# Reshaping a minibinder against Staufen

The binder covered a patch of β-strands and adjoining loops on a double-stranded RNA-binding domain of Staufen, a maternal effect protein of Drosophila melanogaster. This surface presented isoleucine, leucine and tyrosine side chains, along with prolines, a histidine and a lysine.

Target sequence: HMKEQLLYLSKLLDFEVNFSDYPKGNHNEFLTIVTLSTHPPQICHGVGKSSEESQNDAASNALKILSK

Starting binder, a helical protein of 94 residues: MSKTELFVQAFANNIENNREQFKQIMLDLFDSGVGVKPIGSIYDEVMAIVSSPNASPGERVFGRVFEKAHRFADKPDGLELLEEAIDEILEEHQ

Backbone model:
């Protein structure tokens, strides 16, 4: 959902989005770090109970950065 | 630019513009990667970038933090050690 919106915006505005997923060490949670090749480059993260949830959380945070 | 270069540049920008966010992301990454893989898998590439004569001041500061994270990754109190190291390094950078 939010990941799809971020990817659409990245194509529209011509920047790269990279997702890196990591298991959190504290059980059944995932961390996603998102980097944007904007000028300047941006980074944010998200968490969730699955890679999909953590990616969507990170994408939501990235969209907030981009809306500014 | 490579994914690792983007990673380093994005963290370096984060240090300059939002130090509390930088600290939180590093601690969350470390907590997820105390078992080595996230930090260890890209360590050589990151250190090559931040040791380059072309590395920005922010990239060099990130490199210092990343080296500490790598060093503490196998320690039982590594998260506390890293938090202290991040605070110290960022204070010196100001």
């Amino acid at each position: 959902h939010m990941k799809e919106q971020l990817l659409y915006l990245s194509k529209l505005l011509d920047f790269e989005v990279n997702f890196s997923d990591y298991p959190k060490g504290n059980h059944n949670e995932f961390l996603t770090i998102v980097t944007l090749s904007t000028h300047p480059p941006q980074i944010c993260h998200g968490v969730g109970k699955s890679s999909e949830e953590s990616q969507n959380d990170a994408a939501s945070n990235a969209l907030k950065i981009l809306s500014k | 630019m490579s994914k690792t270069e983007l990673f380093v540049q994005a963290f370096a920008n984060n240090i300059e513009n939002n130090r509390e966010q930088f600290k939180q992301i590093m601690l969350d990454l470390f907590d997820s990667g105390v078992g080595v893989k996230p930090i260890g898998s890209i360590y050589d590439e990151v250190m090559a970038i931040v040791s380059s004569p072309n590395a920005s001041p922010g990239e060099r500061v990130f490199g210092r933090v990343f080296e500490k994270a790598h060093r503490f990754a196998d320690k039982p109190d590594g998260l506390e050690l890293l938090e202290e190291a991040i605070d110290e390094i960022l204070e010196e950078h100001q």

At the outset, binder helix 1 lay over the target's Thr35, Pro41 and Ile43. Helix 2 stretched across Ile43, His45, Ile33 and Leu31, and helix 3 reached Tyr22. Every structure and binding outcome described here was predicted by computation, and none was measured. Each mutant was made from, and compared with, the best design so far, called the baseline. Replacements always refer to binder residues.

## Asp31→Asn

Asp31, in helix 2, only grazed the target's Lys24 and Gly25. Replacing it with asparagine left predicted binding about the same, and the starting design remained the baseline. The mutant could not be placed reliably on the target, so the structural effect of removing the charge was unclear.

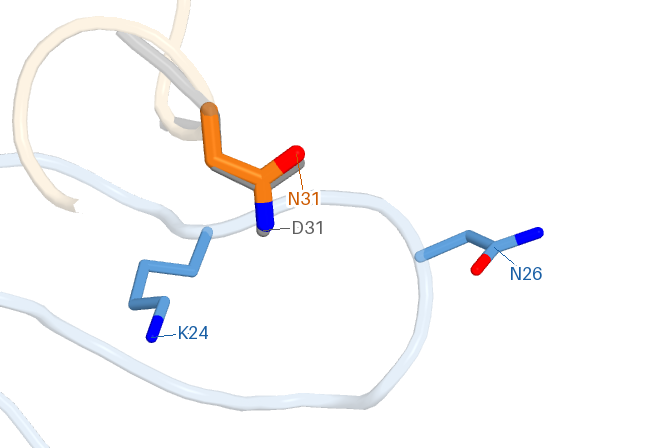
Asp31→Asn near target Lys24 and Asn26, with the old side chain in gray, the new one in orange and target residues in blue. The close-ups each come from a single predicted structure, whose polar contacts are dashed; the text goes by what most predictions agree on, which may be fewer bonds.

## Phe11→Met/Pro38→His

Phe11, in helix 1, rested against target Ile43, and Pro38, in helix 3, against target Tyr22. The double mutant came out ahead in the prediction and became the baseline.

Both new side chains kept those partners. Elsewhere, binder Gln21 gained a hydrogen bond to the Ile43 backbone, Ile25 reached target Cys44, and Asp31 formed a salt bridge with target Lys24. Binder Asn14 and Leu29 lost their packing against Ile43 and Leu31, respectively. Flexible methionine may have let the helices settle differently, although this mutant alone could not separate the two replacements.

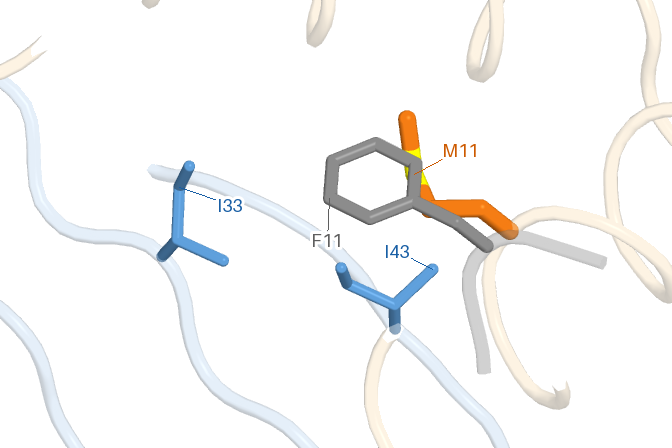
Phe11→Met beside target Ile33 and Ile43.

## Met11→Val

Met11, which lay against target Ile43, was shortened to valine. Computed binding went down, and methionine was retained. Valine scarcely reached Ile43, and the recently acquired contacts of binder Gln21, Ile25 and Asp31 disappeared, though Asn14 and Ser32 gained packing. A short, β-branched side chain probably could not span the distance to the target strand.

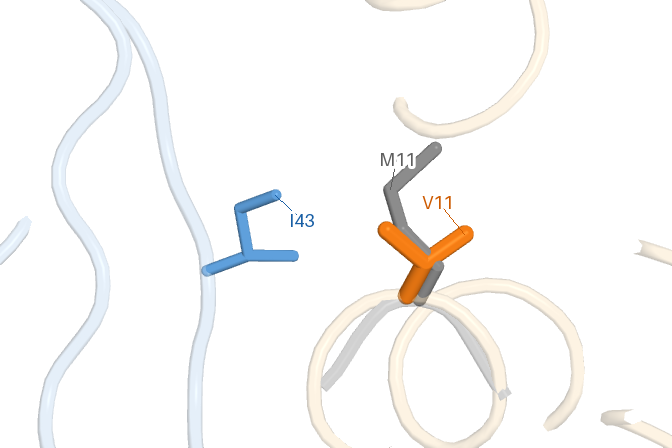
Met11→Val next to target Ile43.

## Asp28→Leu/Val34→Glu/Ile89→Leu

Asp28, in helix 2, formed a salt bridge with target Lys24, touched Leu31 and hydrogen-bonded to His45. Val34, in helix 3, met target Tyr22 and Pro23, while Ile89, in helix 5, had no consistent target contact. The three replacements together gave a large predicted gain and were all carried forward.

Leu28 gave up the polar interactions and nestled against Leu31 and His45. Glu34 kept the partners of valine, and Leu89 stayed off the interface. A plausible explanation is that leucine covered this partly hydrophobic patch without the cost of stripping water from a carboxylate, but none of the three was tested alone.

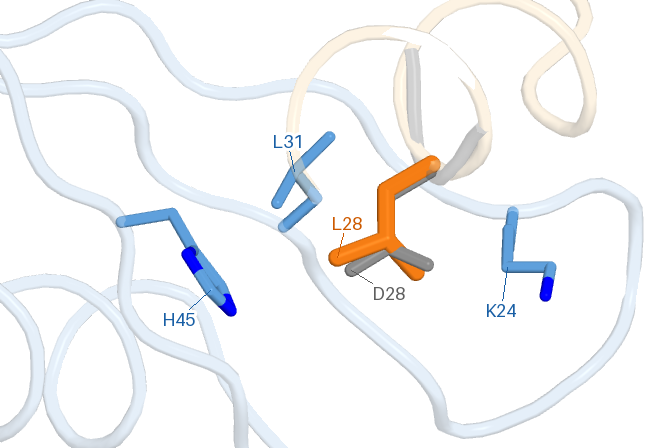
Asp28→Leu among target Lys24, Leu31 and His45.

## Asn14→Trp

Asn14, in helix 1, made only glancing contact with target Ile43. With tryptophan in its place, predicted binding was far weaker, and the baseline stood. No dependable model of the complex emerged. The bulky indole may have crowded the target strand, but there were no reliable contacts to confirm this.

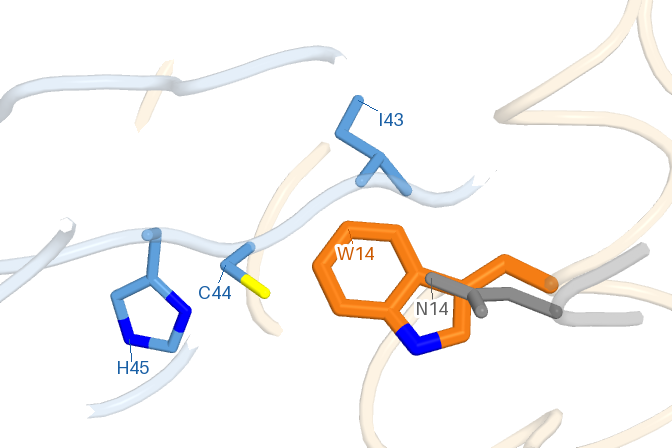
Asn14→Trp with target Ile43, Cys44 and His45.

## Phe7→Trp/Ala10→Gly

In helix 1, Phe7 touched target Ile43, and Ala10 fitted against Pro41, Gln42 and Ile43. This pair of replacements was computed to be slightly unfavorable and was dropped.

Trp7 still met Ile43, but Gly10 hardly reached the partners of alanine. Binder Leu6, Asn13 and Gln21 also lost their packing against target Thr35, Pro40 and Cys44, respectively. Glycine removes a methyl group and tends to destabilize helices, which could explain the loss, although the larger ring at position 7 may have contributed.

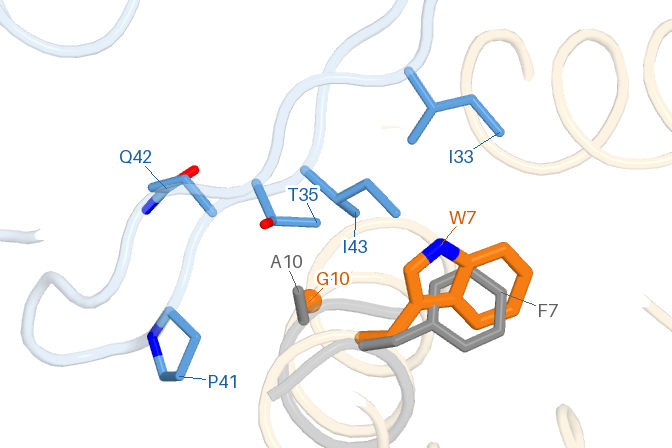
Phe7→Trp/Ala10→Gly opposite target Ile33, Thr35, Pro41, Gln42 and Ile43.

## Gln21→Glu

Gln21, in helix 2, hydrogen-bonded to the backbone of target Ile43 and leaned on Cys44. Computed binding went up with glutamate, and this mutant became the baseline. Glu21 stayed against Cys44 but now hydrogen-bonded to both the backbone and the side chain of target His45. Because the two residues are nearly equal in size, the gain probably came from the carboxylate, which can accept hydrogen bonds at both oxygens.

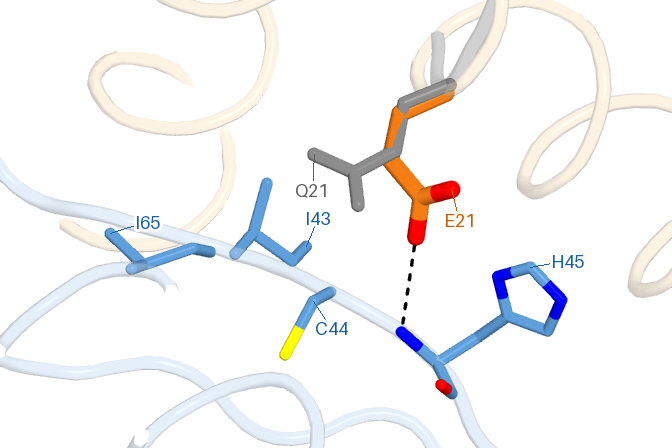
Gln21→Glu with target Ile43, Cys44, His45 and Ile65.

## Met11→Phe

Met11, still in contact with target Ile43, was returned to phenylalanine. The mutant came out behind in the prediction, so methionine stayed.

The ring also packed against Ile43, and binder Gln24 and Asp31 gained contacts with target His45 and Lys24. However, binder Glu21 slipped away from Cys44, and Glu34 from Pro23. Taken with the valine result, this suggested that position 11 needed both reach and flexibility.

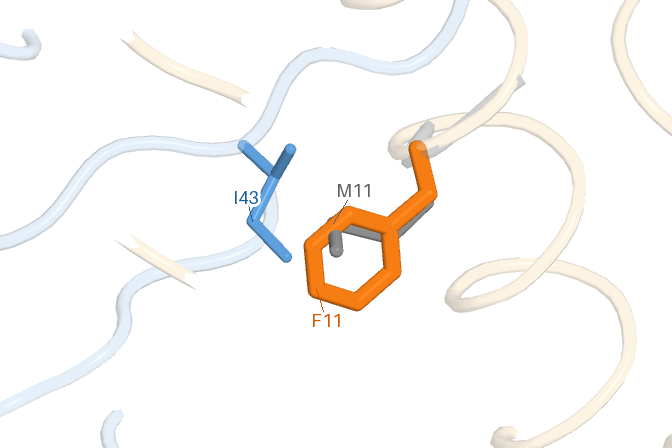
Met11→Phe beside target Ile43.

## Gln9→Glu/Gly33→Ala

Gln9, in helix 1, lay against target Pro41, whereas Gly33, in helix 3, made no lasting target contact. The prediction was essentially unchanged, and neither replacement was kept. Glu9 still met Pro41, and Ala33 found no steady partner. Contact with proline probably relied on the methylene groups that glutamine and glutamate share.

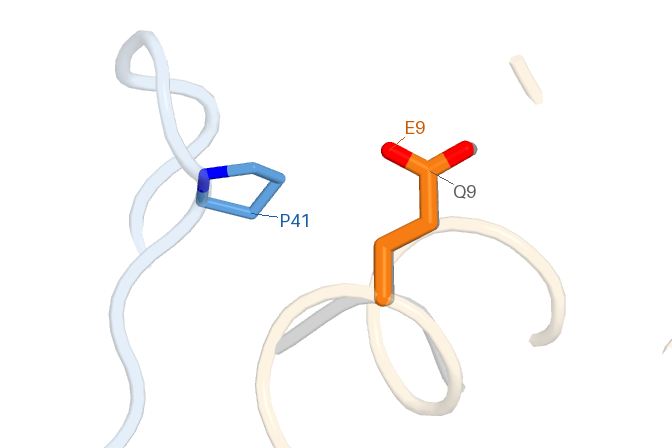
Gln9→Glu next to target Pro41.

## Asn14→Ile

In the current baseline, Asn14 hydrogen-bonded to the backbone of target Ile43. Isoleucine brought no clear predicted gain or loss and was not adopted. It exchanged the hydrogen bond for packing against Ile43, while binder Glu21 lost contact with Cys44. The changes may have offset one another, implying that this site tolerated a moderately sized hydrophobic group far better than tryptophan.

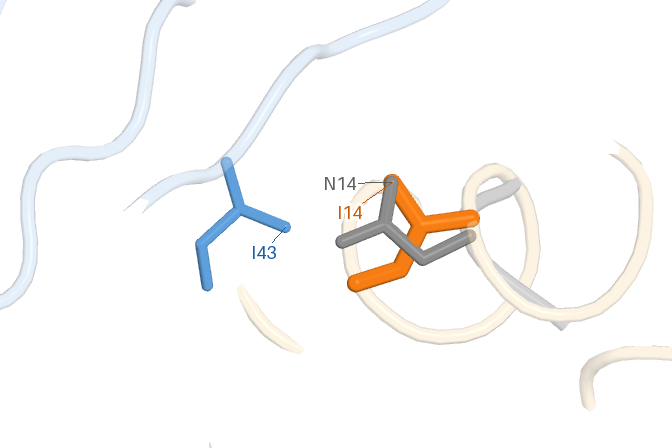
Asn14→Ile alongside target Ile43.

## Leu6→Ile/His38→Lys/Glu67→Lys

Leu6, in helix 1, spanned target Thr35, Leu36, Ser37 and Pro41. His38 rested on target Tyr22, and Glu67, in helix 4, had no regular target partner. The triple mutant finished about level in the prediction, leaving the baseline in place.

Ile6 retained only Ser37, Lys38 still met Tyr22, and Lys67 remained off the interface. Binder Gln24 gained packing against His45. Either these positions were tolerant or opposing effects cancelled.

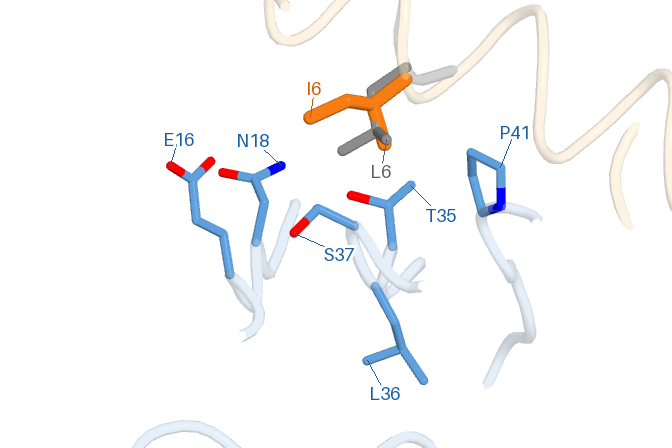
Leu6→Ile near target Thr35, Leu36, Ser37 and Pro41.

## Glu21→Gln/His38→Phe

Glu21 hydrogen-bonded to target His45 and touched Cys44, while His38 contacted target Tyr22. Replacing both produced a predicted loss, and the mutant was set aside.

Gln21 returned to the Ile43 backbone, giving up the bonds to His45, and Phe38 stayed on Tyr22. Binder Ser32 and Glu34 lost their contacts with target Pro23, while Gln24 and Asp31 gained contacts with His45 and Lys24. The result agreed with the earlier preference for glutamate, although phenylalanine may have shared responsibility.

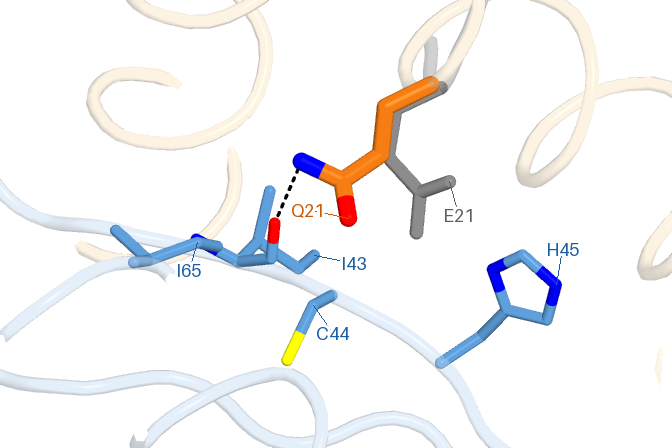
Glu21→Gln with target Ile43, Cys44, His45 and Ile65.

## Asn13→Leu

Asn13, in helix 1, touched target Pro40 and hydrogen-bonded to the Pro41 backbone. Computed binding hardly moved with leucine, so asparagine was retained. Leu13 kept the Pro40 contact without the hydrogen bond, and binder Glu21 lost its packing against Cys44. The bond may have been worth little in competition with water.

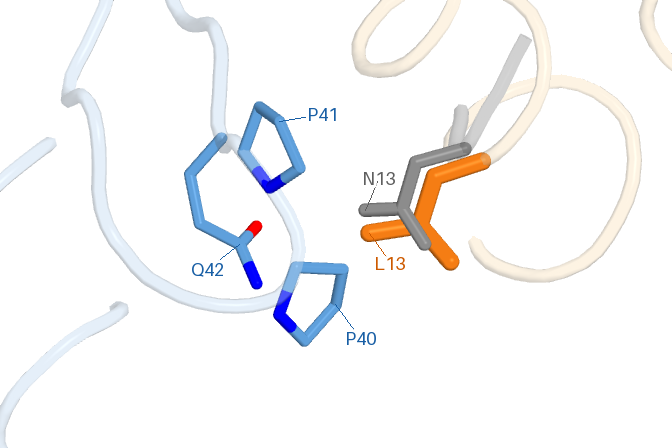
Asn13→Leu beside target Pro40, Pro41 and Gln42.

## Leu6→Gln/Gln9→Glu

Leu6 covered target Thr35, Leu36, Ser37 and Pro41, and Gln9 also touched Pro41. Predicted binding was similar after both replacements, and the baseline was kept. Gln6 only brushed the target, while Glu9 stayed on Pro41. Binder Leu29 and Asp31 gained packing against target Leu31 and Lys24, and Asn13 lost Pro40. Once again, the broad contacts of Leu6 seemed dispensable, unless other changes compensated.

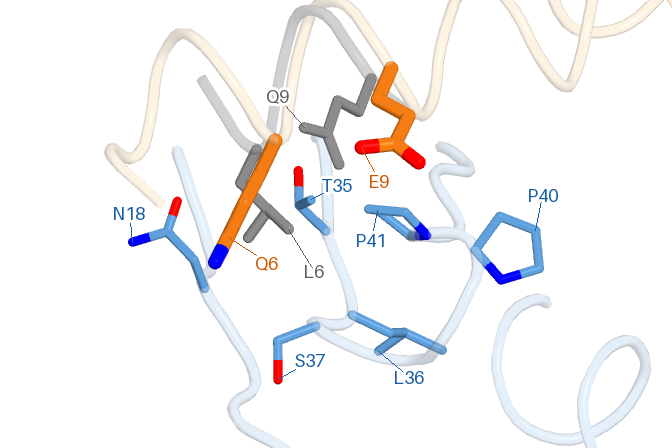
Leu6→Gln/Gln9→Glu near target Thr35, Leu36, Ser37, Pro40 and Pro41.

## Phe11→Met/Gln21→Glu/Asp28→Leu/Val34→Glu/Pro38→His/Ile89→Leu

The best design overall was the Gln21→Glu mutant, which carried these six replacements. Its predicted binding was far stronger than that of the starting design, and its interface was modelled with confidence.

Final sequence: MSKTELFVQAMANNIENNREEFKQIMLLLFDSGEGVKHIGSIYDEVMAIVSSPNASPGERVFGRVFEKAHRFADKPDGLELLEEAIDELLEEHQ

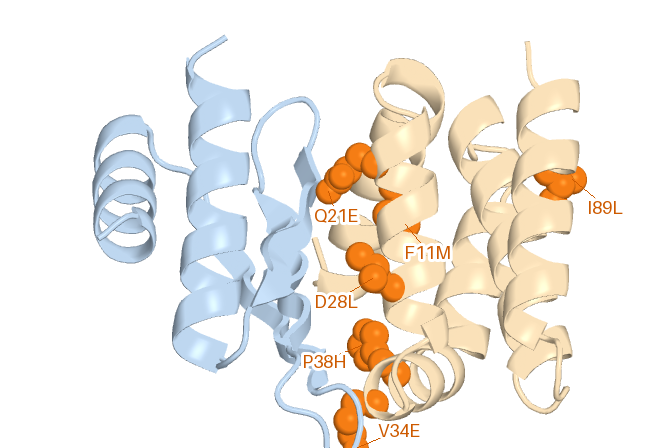
The final complex, with the target in pale blue, the binder in pale orange and side chains that differ from the start as orange spheres.

The predictions favored nonpolar coverage of the target strands, supported by well-placed polar groups. Binder Phe7, Ala10, Met11 and Ile25 gathered around target Ile43, while Leu28 and Leu29 extended the coverage over Leu31, His45, Ile33 and Tyr22. Binder Asp31, Ser32, Glu34 and His38 met the target segment from Tyr22 to Lys24.

The clearest computed preferences were for flexible methionine at position 11 and for glutamate at 21, facing target His45. Leucine at 28 belonged to the largest predicted gain, though only in company with Glu34 and Leu89. Positions 6, 9 and 13 appeared more permissive. The choices to avoid, according to the predictions, were valine or phenylalanine at 11, the mildly unfavorable pairing of Trp7 with Gly10, and above all bulky tryptophan at 14.